Q: What is the target, and where does the binder sit?

A: It is bL25, a protein of the large ribosomal subunit, from Bacillales. A 72-residue minibinder lays its first helix across a site formed by helices, strands and loops, with nonpolar side chains bordered by charged ones. All structures and outcomes here are computed rather than measured, and real binding may differ.

Q: Here is the target sequence: MSTVLQAKERKEFRNSNLTQLRNEGNIPGVVYGNKIESKAIYLNGPDFIKTIRETGRNAVFSLDVEGTKHDVVLSDYQADPLKNEITHLDFRAVDMSQEITAEVRIELVGDAAGVKDGGVLQQPVHELSVSAKPNDIPQSVEVNIADLQVGESITAADIKAGRGFTINTDDETVIASILAPRQEEEISTGEEQEPGIPENQEGRETEANEE

And here is the starting binder, our first baseline: SLYNKLFRKLLYLILNPDDNPEDADEEFKELIKELERMIEESEDPDEREELRELLEDVRYEMREQRRRRRRQ

A model of the two together, with the target as the first chain:
Amino acid sequence: MSTVLQAKERKEFRNSNLTQLRNEGNIPGVVYGNKIESKAIYLNGPDFIKTIRETGRNAVFSLDVEGTKHDVVLSDYQADPLKNEITHLDFRAVDMSQEITAEVRIELVGDAAGVKDGGVLQQPVHELSVSAKPNDIPQSVEVNIADLQVGESITAADIKAGRGFTINTDDETVIASILAPRQEEEISTGEEQEPGIPENQEGRETEANEE
Amino acid sequence: SLYNKLFRKLLYLILNPDDNPEDADEEFKELIKELERMIEESEDPDEREELRELLEDVRYEMREQRRRRRRQ
């Protein structure tokens, strides 16, 4: 499934022209790579927002620059951190038959058992390095944390199998963990829970036979 | 137009989701408050409609990011 964005080549590079383009609802950018000449472009900002929201930031889409189409991914962007505004987009033309490396968001799914028990979920990394052909790059990697108990974690090694893409992140990298509750100290930790825990009385007396 | 300037702020939030849930919500709330103020102050019906559309887009994105963060 491909989305086609319309773009136009920029002929002028002065700052006043860039400001006018932005005021008209456009975002300046560049397209480069895959044996093409670098082109300065601009495109409709709202159309780009719609595309990114529907397909995700890792999607491959067709960028039509005045009749010439390129398969591109969003490679980078520039922002004004004081205004919290995106000011420039960098698109990389890709060869659909060659693998690329991309950063992919981690999406934790499930209600962790350890959090229900009062633990604190920690997510040290929010993206994974992934290699695959452009169409095989996922929009996110779902990681099920429902079975995590307090004191447990999931690493990159735990999630690498069975996927249509390669996760490059080091195996030892912790994806998610459940920390023991230490904030505000007095979390009531199951003190009323098992005044009647049945002791295992079935077959325990026979252990004296193994010597 | 104001709409054209403000969509770049929404795009920023889309591309740079804050990993801290409280900070993420605050960024959206600040943009929502600014949009609500502009709608209240605008005397142009067409401008108000454009701002309301953007406000709906911002609220939608805030809800989507909150949904992705929710684990309970």

What happens with the binder edits Phe7Tyr/Arg8Gly/Leu11Tyr?

A: All three sit in the first helix. Phe7 touches the target's Gly25, Ile27, Gly45, Pro46 and Ile49, while Leu11 meets its Phe48, Ile49 and Ile86. Arg8 forms a salt bridge with target Glu85 and hydrogen bonds to the target backbone at Arg22 and Ile86. The variant comes out far behind in the prediction and has no reliable placement. Hydroxyls may suit this nonpolar patch poorly, and glycine removes a charge while loosening the helix, but the effects cannot be separated.

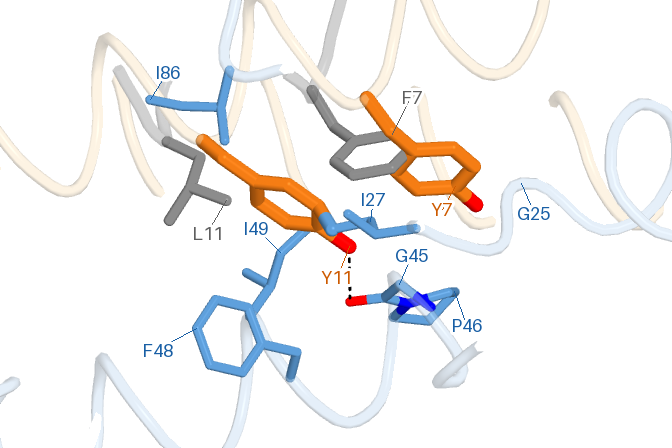
Binder edits Leu11Tyr and Phe7Tyr near target Pro46, Phe48, Ile49 and Ile86, with old side chains gray, new ones orange and target residues blue. Throughout, dashed lines are the polar contacts of just the one model drawn; a bond that most other predictions lack is treated as absent in the text.

Q: What about Tyr12Phe?

A: Tyr12, on the same helix, rests against target Ala79, Asn84, Glu85 and Ile86. The prediction is about level, so the baseline stays. Phenylalanine keeps those neighbors, suggesting that the hydroxyl adds little.

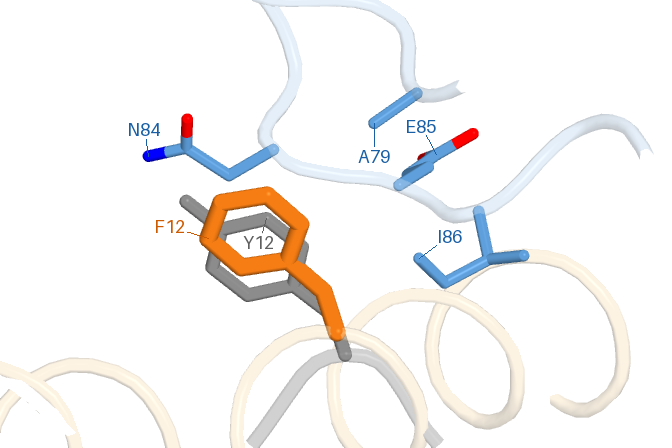
Binder edit Tyr12Phe beside target Ala79, Asn84, Glu85 and Ile86.

Q: And Leu11Val?

A: This changes only the leucine facing target Phe48, Ile49 and Ile86. It is a predicted loss, and the binder's position becomes uncertain. Valine is also nonpolar, but it is shorter and less comfortable in a helix, so reach and shape probably matter here.

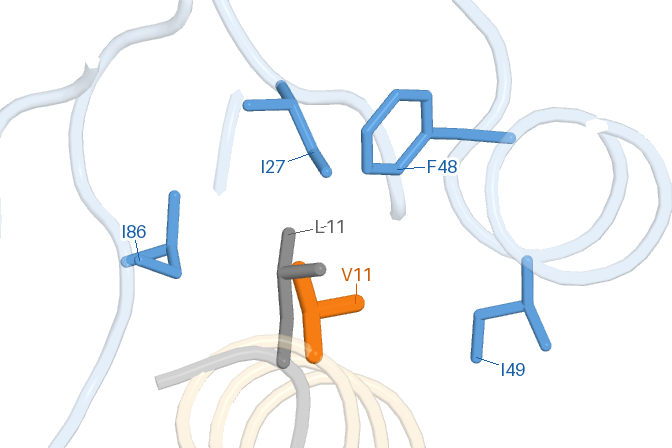
Binder edit Leu11Val near target Ile27, Phe48, Ile49 and Ile86.

Q: How does Lys9Ala/Leu11Gln fare?

A: Besides Leu11, this replaces Lys9, which pairs with target Glu85 and hydrogen bonds to the backbone of target Lys83. The result is far inferior by the score, with no dependable docking. Glutamine brings a polar amide to a greasy patch and alanine gives up a salt bridge; either could contribute.

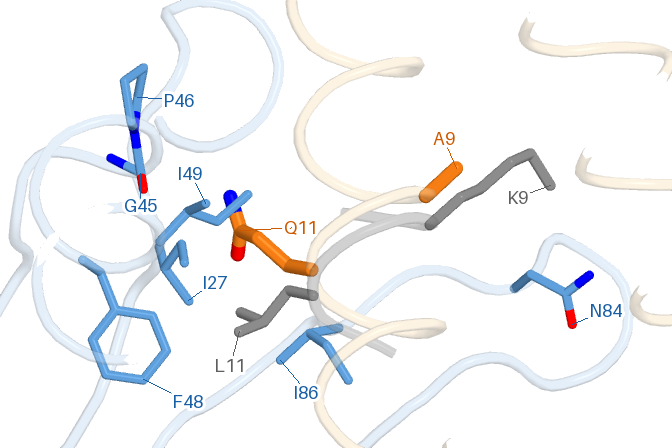
Binder edits Leu11Gln and Lys9Ala with target Phe48, Ile49, Asn84 and Ile86.

Q: What does Arg8Trp/Arg68Asn do?

A: Arg8 engages target Arg22, Glu85 and Ile86, whereas Arg68, in the binder's third helix, only grazes target Glu107. A large predicted loss follows, and the complex is poorly defined. Replacing Arg8 seems the likelier cause, since a bulky neutral ring cannot reproduce its salt bridge, though neither edit is isolated.

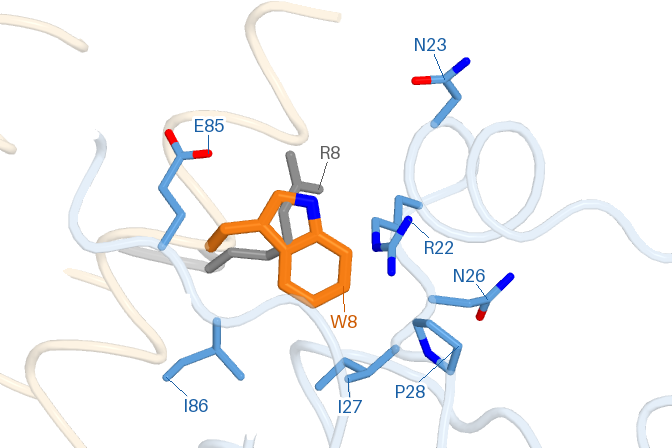
Binder edit Arg8Trp near target Arg22, Glu85 and Ile86.

Q: What comes of Asn4Pro/Asp19Tyr?

A: Asn4, near the start of the first helix, hydrogen bonds to the backbone of target Asn23 and touches target Glu24 and Gly25. Asp19, in the following loop, pairs with target Arg105 and contacts target His126. This variant comes out ahead in the prediction and becomes the baseline. Pro4 lies against target Asn23 and Gly25, while Tyr19 finds no consistent partner. Binder Lys5 picks up target Glu85, and Phe7 loses target Gly25, Ile27 and Gly45. Proline may steady the helix's first turn, but the credit belongs to the pair.

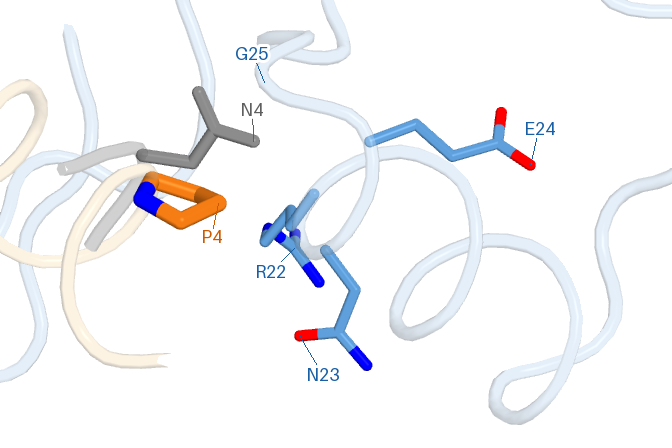
Binder edit Asn4Pro beside target Asn23, Glu24 and Gly25.

Q: How about Pro4Ile/Lys5Arg/Leu11Tyr?

A: Pro4 touches target Asn23 and Gly25, Lys5 forms a salt bridge with target Glu85, and Leu11 occupies its nonpolar patch. The round ends far behind the baseline in the prediction, without a trustworthy arrangement. Tyrosine at position 11 again accompanies a large loss, perhaps because it is too big and polar there, although it never appears alone.

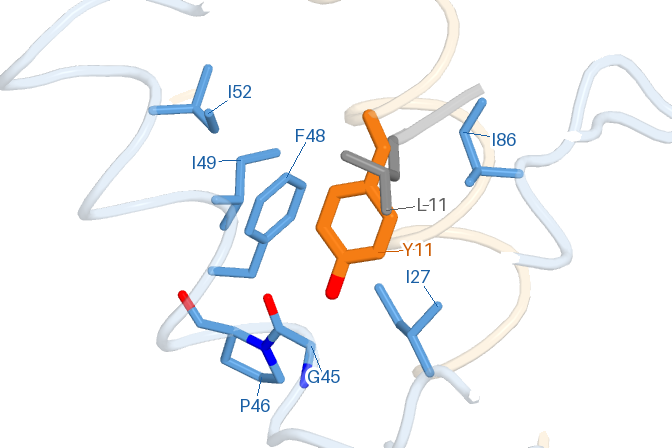
Binder edit Leu11Tyr among target Phe48, Ile49, Ile52 and Ile86.

Q: And Phe7Met?

A: In this baseline, Phe7 contacts only target Pro46 and Ile49. Methionine is superior by the score and is carried forward. It keeps both contacts and recovers target Gly25 and Gly45. A flexible nonpolar chain probably follows this surface more closely than a rigid ring does.

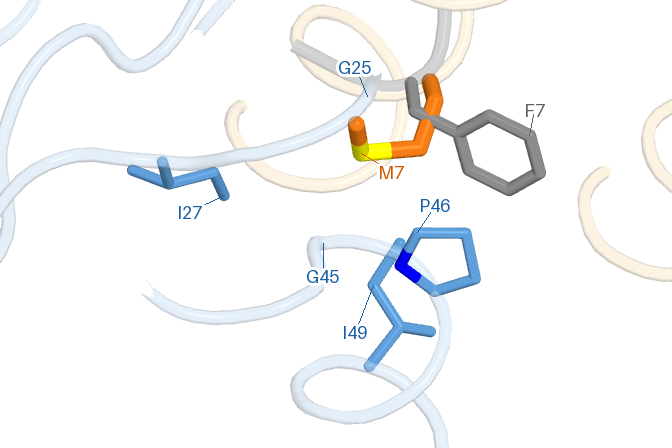
Binder edit Phe7Met with target Gly25, Gly45, Pro46 and Ile49.

Q: What happens with Lys9Arg/Ile14Ala/Leu15Asp?

A: Lys9 touches target Glu85, and Ile14 touches target Ile49. Leu15, at the helix's end, meets target Arg57, Leu74, Tyr77 and Ile86, and its backbone hydrogen bonds to that arginine. The predicted loss is large, and no convincing binding position emerges. Putting aspartate's charge among mostly nonpolar neighbors is a plausible cause, and alanine's smaller surface may add to it.

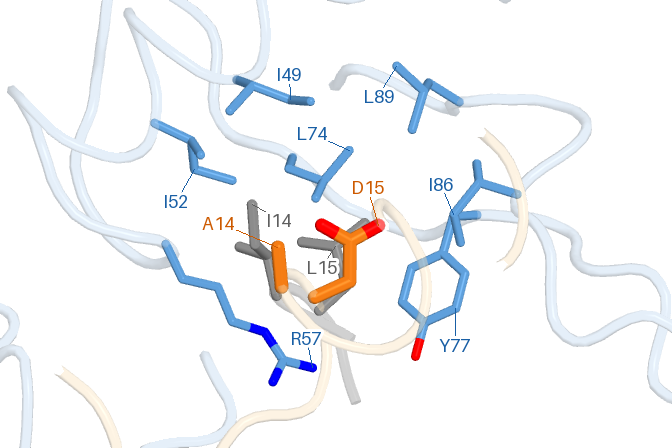
Binder edits Leu15Asp and Ile14Ala, laid onto the earlier design's pose, near target Ile49, Arg57, Leu74, Tyr77 and Ile86.

Q: What about Tyr12Thr/Tyr19Gln?

A: Tyr12 covers target Ala79, Asn84, Glu85 and Ile86, and Tyr19 by now rests on target Arg105 and His126. The pair is inferior by the score. Thr12 hydrogen bonds to the target backbone at Asn84 and Ile86 but no longer reaches Ala79 or Glu85, and Gln19 has no lasting contact. The new hydrogen bonds apparently do not make up for the lost rings.

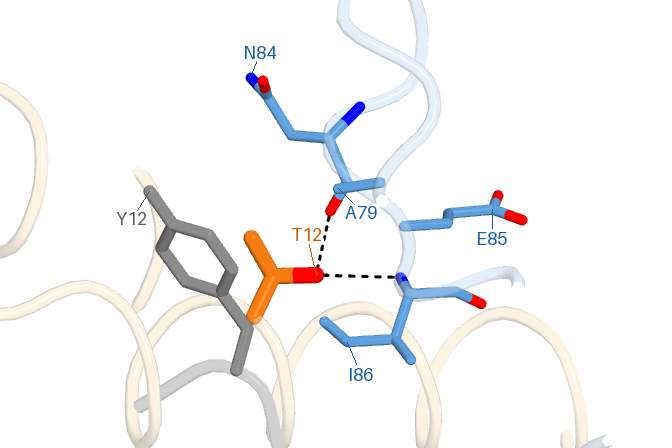
Binder edit Tyr12Thr beside target Ala79, Asn84, Glu85 and Ile86.

Q: How does Leu10Val/Asn16Asp compare?

A: Leu10 just brushes target Ile49 and Arg53, while Asn16, in the binder's loop, hydrogen bonds to target Tyr77. In the prediction, this variant falls far behind. Val10 does contact target Ile49, but binder Ile14 loses it, and Asp16 scarcely reaches the tyrosine. The missing hydrogen bond, the added charge or valine's poor fit to a helix could each be responsible.

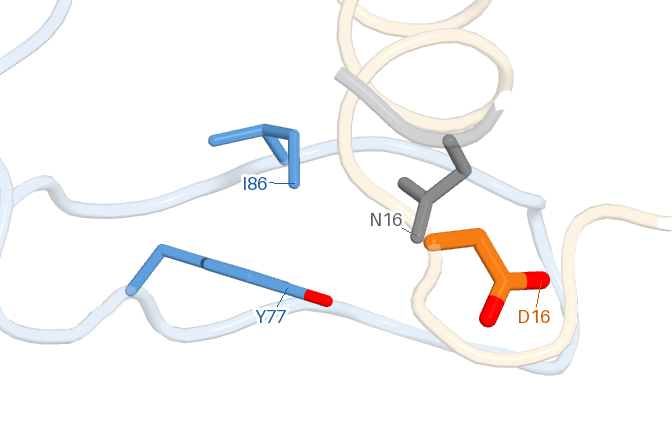
Binder edit Asn16Asp near target Tyr77 and Ile86.

Q: And Pro4Val/Tyr19Trp?

A: Pro4 sits against target Asn23 and Gly25, and Tyr19 against target Arg105 and His126. Together the edits give a predicted loss. Val4 retains proline's neighbors, while Trp19 keeps only the histidine. The cost may lie in the lost arginine contact or in giving up proline's rigidity.

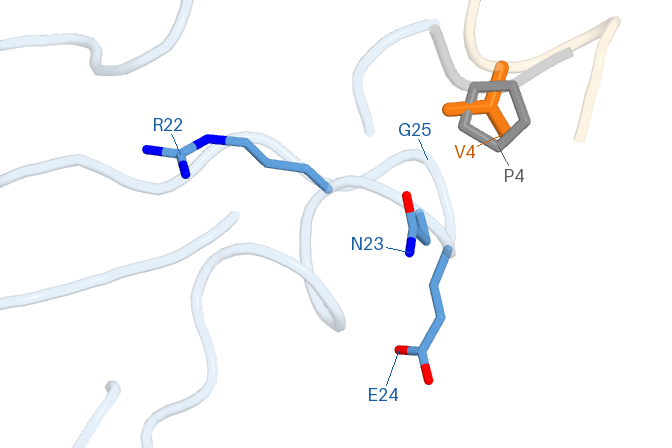
Binder edit Pro4Val beside target Asn23, Glu24 and Gly25.

Q: What does Leu10Phe/Ile14Leu bring?

A: Leu10 is barely within reach of target Ile49 and Arg53, and Ile14 contacts only the former. The round yields a predicted gain, and both edits join the baseline. Phe10 and Leu14 each lie against both target residues. Binder Arg8 adds contact with target Ile86, including a hydrogen bond, while binder Tyr60 leaves target Arg53. The pair likely covers this target helix better, including the nonpolar stem of its arginine.

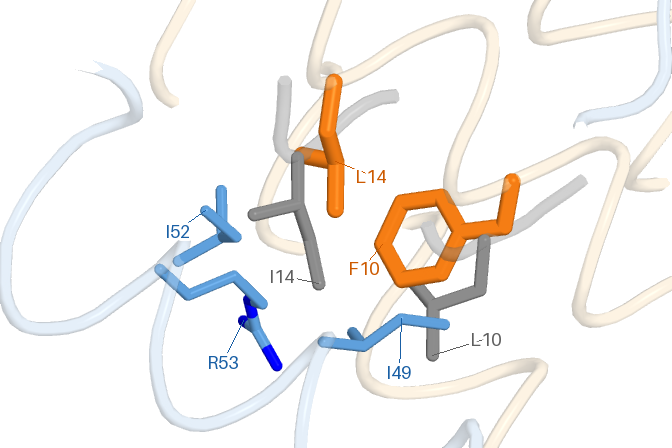
Binder edits Ile14Leu and Leu10Phe with target Ile49, Ile52 and Arg53.

Q: What about Pro4Val/Lys5Arg/Glu27Ala?

A: Pro4 still meets target Asn23 and Gly25, Lys5 now only skims target Glu85, and Glu27, in the binder's second helix, has no regular partner on the target. The combination comes out behind in the prediction. Arg5 makes a salt bridge with target Glu85 and Ala27 stays out of contact, but Val4 loses target Asn23, and Arg8 loses some contact with target Ile86. A small shift of the helix might outweigh the new bridge.

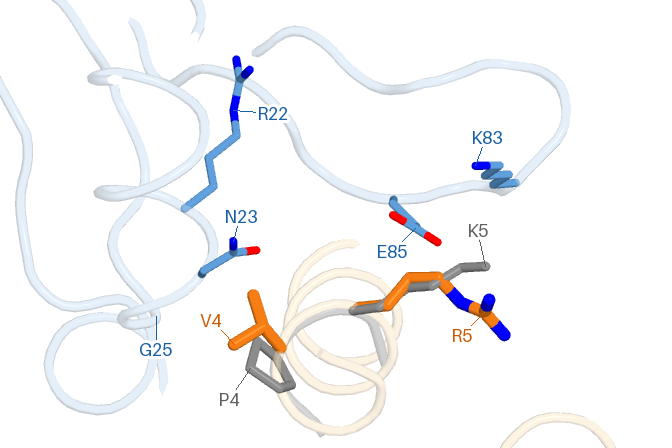
Binder edits Pro4Val and Lys5Arg near target Asn23, Gly25, Lys83 and Glu85.

Q: And Pro4Val by itself?

A: Only the proline beside target Asn23 and Gly25 changes. Valine is inferior by the score. It touches just the glycine, and binder Arg8 loses its packing and a backbone hydrogen bond with target Ile86. This isolates a preference for proline over valine, possibly because proline sets the helix's starting geometry.

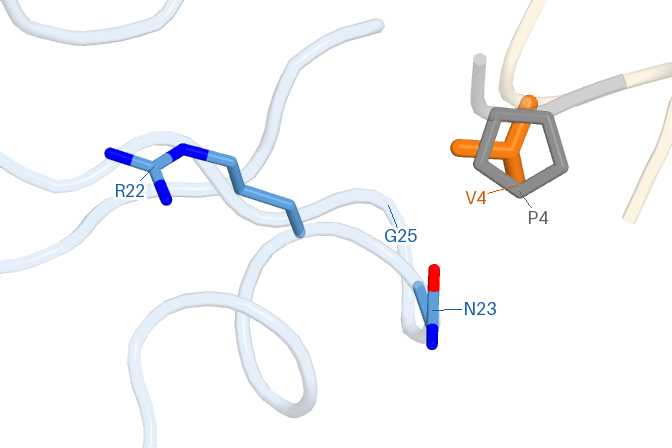
Binder edit Pro4Val with target Arg22, Asn23 and Gly25.

Q: How does Lys5Arg/Asp18Pro/Glu27Ala fare?

A: Lys5 makes glancing contact with target Glu85, and neither the binder's loop residue Asp18 nor its Glu27 consistently meets the target. The variant comes out ahead in the prediction and becomes the baseline. Arg5 forms the salt bridge with target Glu85, Pro18 grazes target Arg105, and the backbone of binder Pro17 gains a hydrogen bond to that arginine. Ala27 remains off the interface. Arginine's reach and a stiffer loop may both help, but no edit is isolated.

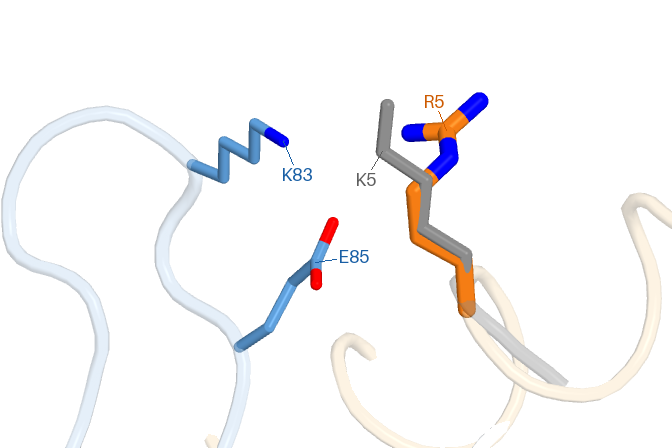
Binder edit Lys5Arg near target Lys83 and Glu85.

Q: Which design is best overall?

A: That baseline, which is far superior to the start by the score and has a confidently predicted interface. It carries Asn4Pro/Lys5Arg/Phe7Met/Leu10Phe/Ile14Leu/Asp18Pro/Asp19Tyr/Glu27Ala.

Its sequence is: SLYPRLMRKFLYLLLNPPYNPEDADEAFKELIKELERMIEESEDPDEREELRELLEDVRYEMREQRRRRRRQ

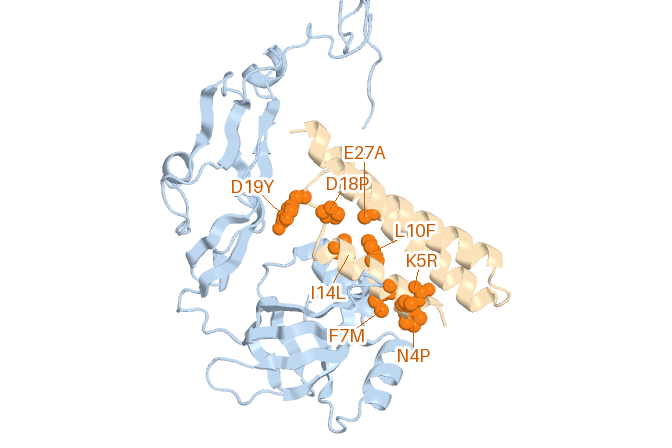
The whole final complex, with the target pale blue, the binder pale orange and side chains that differ from the start as orange spheres.

Q: So what does this target want from a binder?

A: The predictions favor a nonpolar helix face: Met7 over target Gly45 and Pro46, Leu11 against target Phe48, Ile49 and Ile86, Phe10 with Leu14 over target Ile49 and Arg53, and Leu15 by target Leu74 and Tyr77. Binder position 12 accepts tyrosine or phenylalanine. Around that face, they favor Pro4 at the helix's start, Arg5 and Arg8 pairing with target Glu85, Asn16 hydrogen bonding to target Tyr77, and a loop that reaches target Arg105.

They disfavor valine at binder positions 4 and 11. On the less direct evidence of combined edits, they also argue against replacing Arg8, putting a polar or oversized side chain at 11, removing the ring at 12, or placing aspartate at 15 or 16.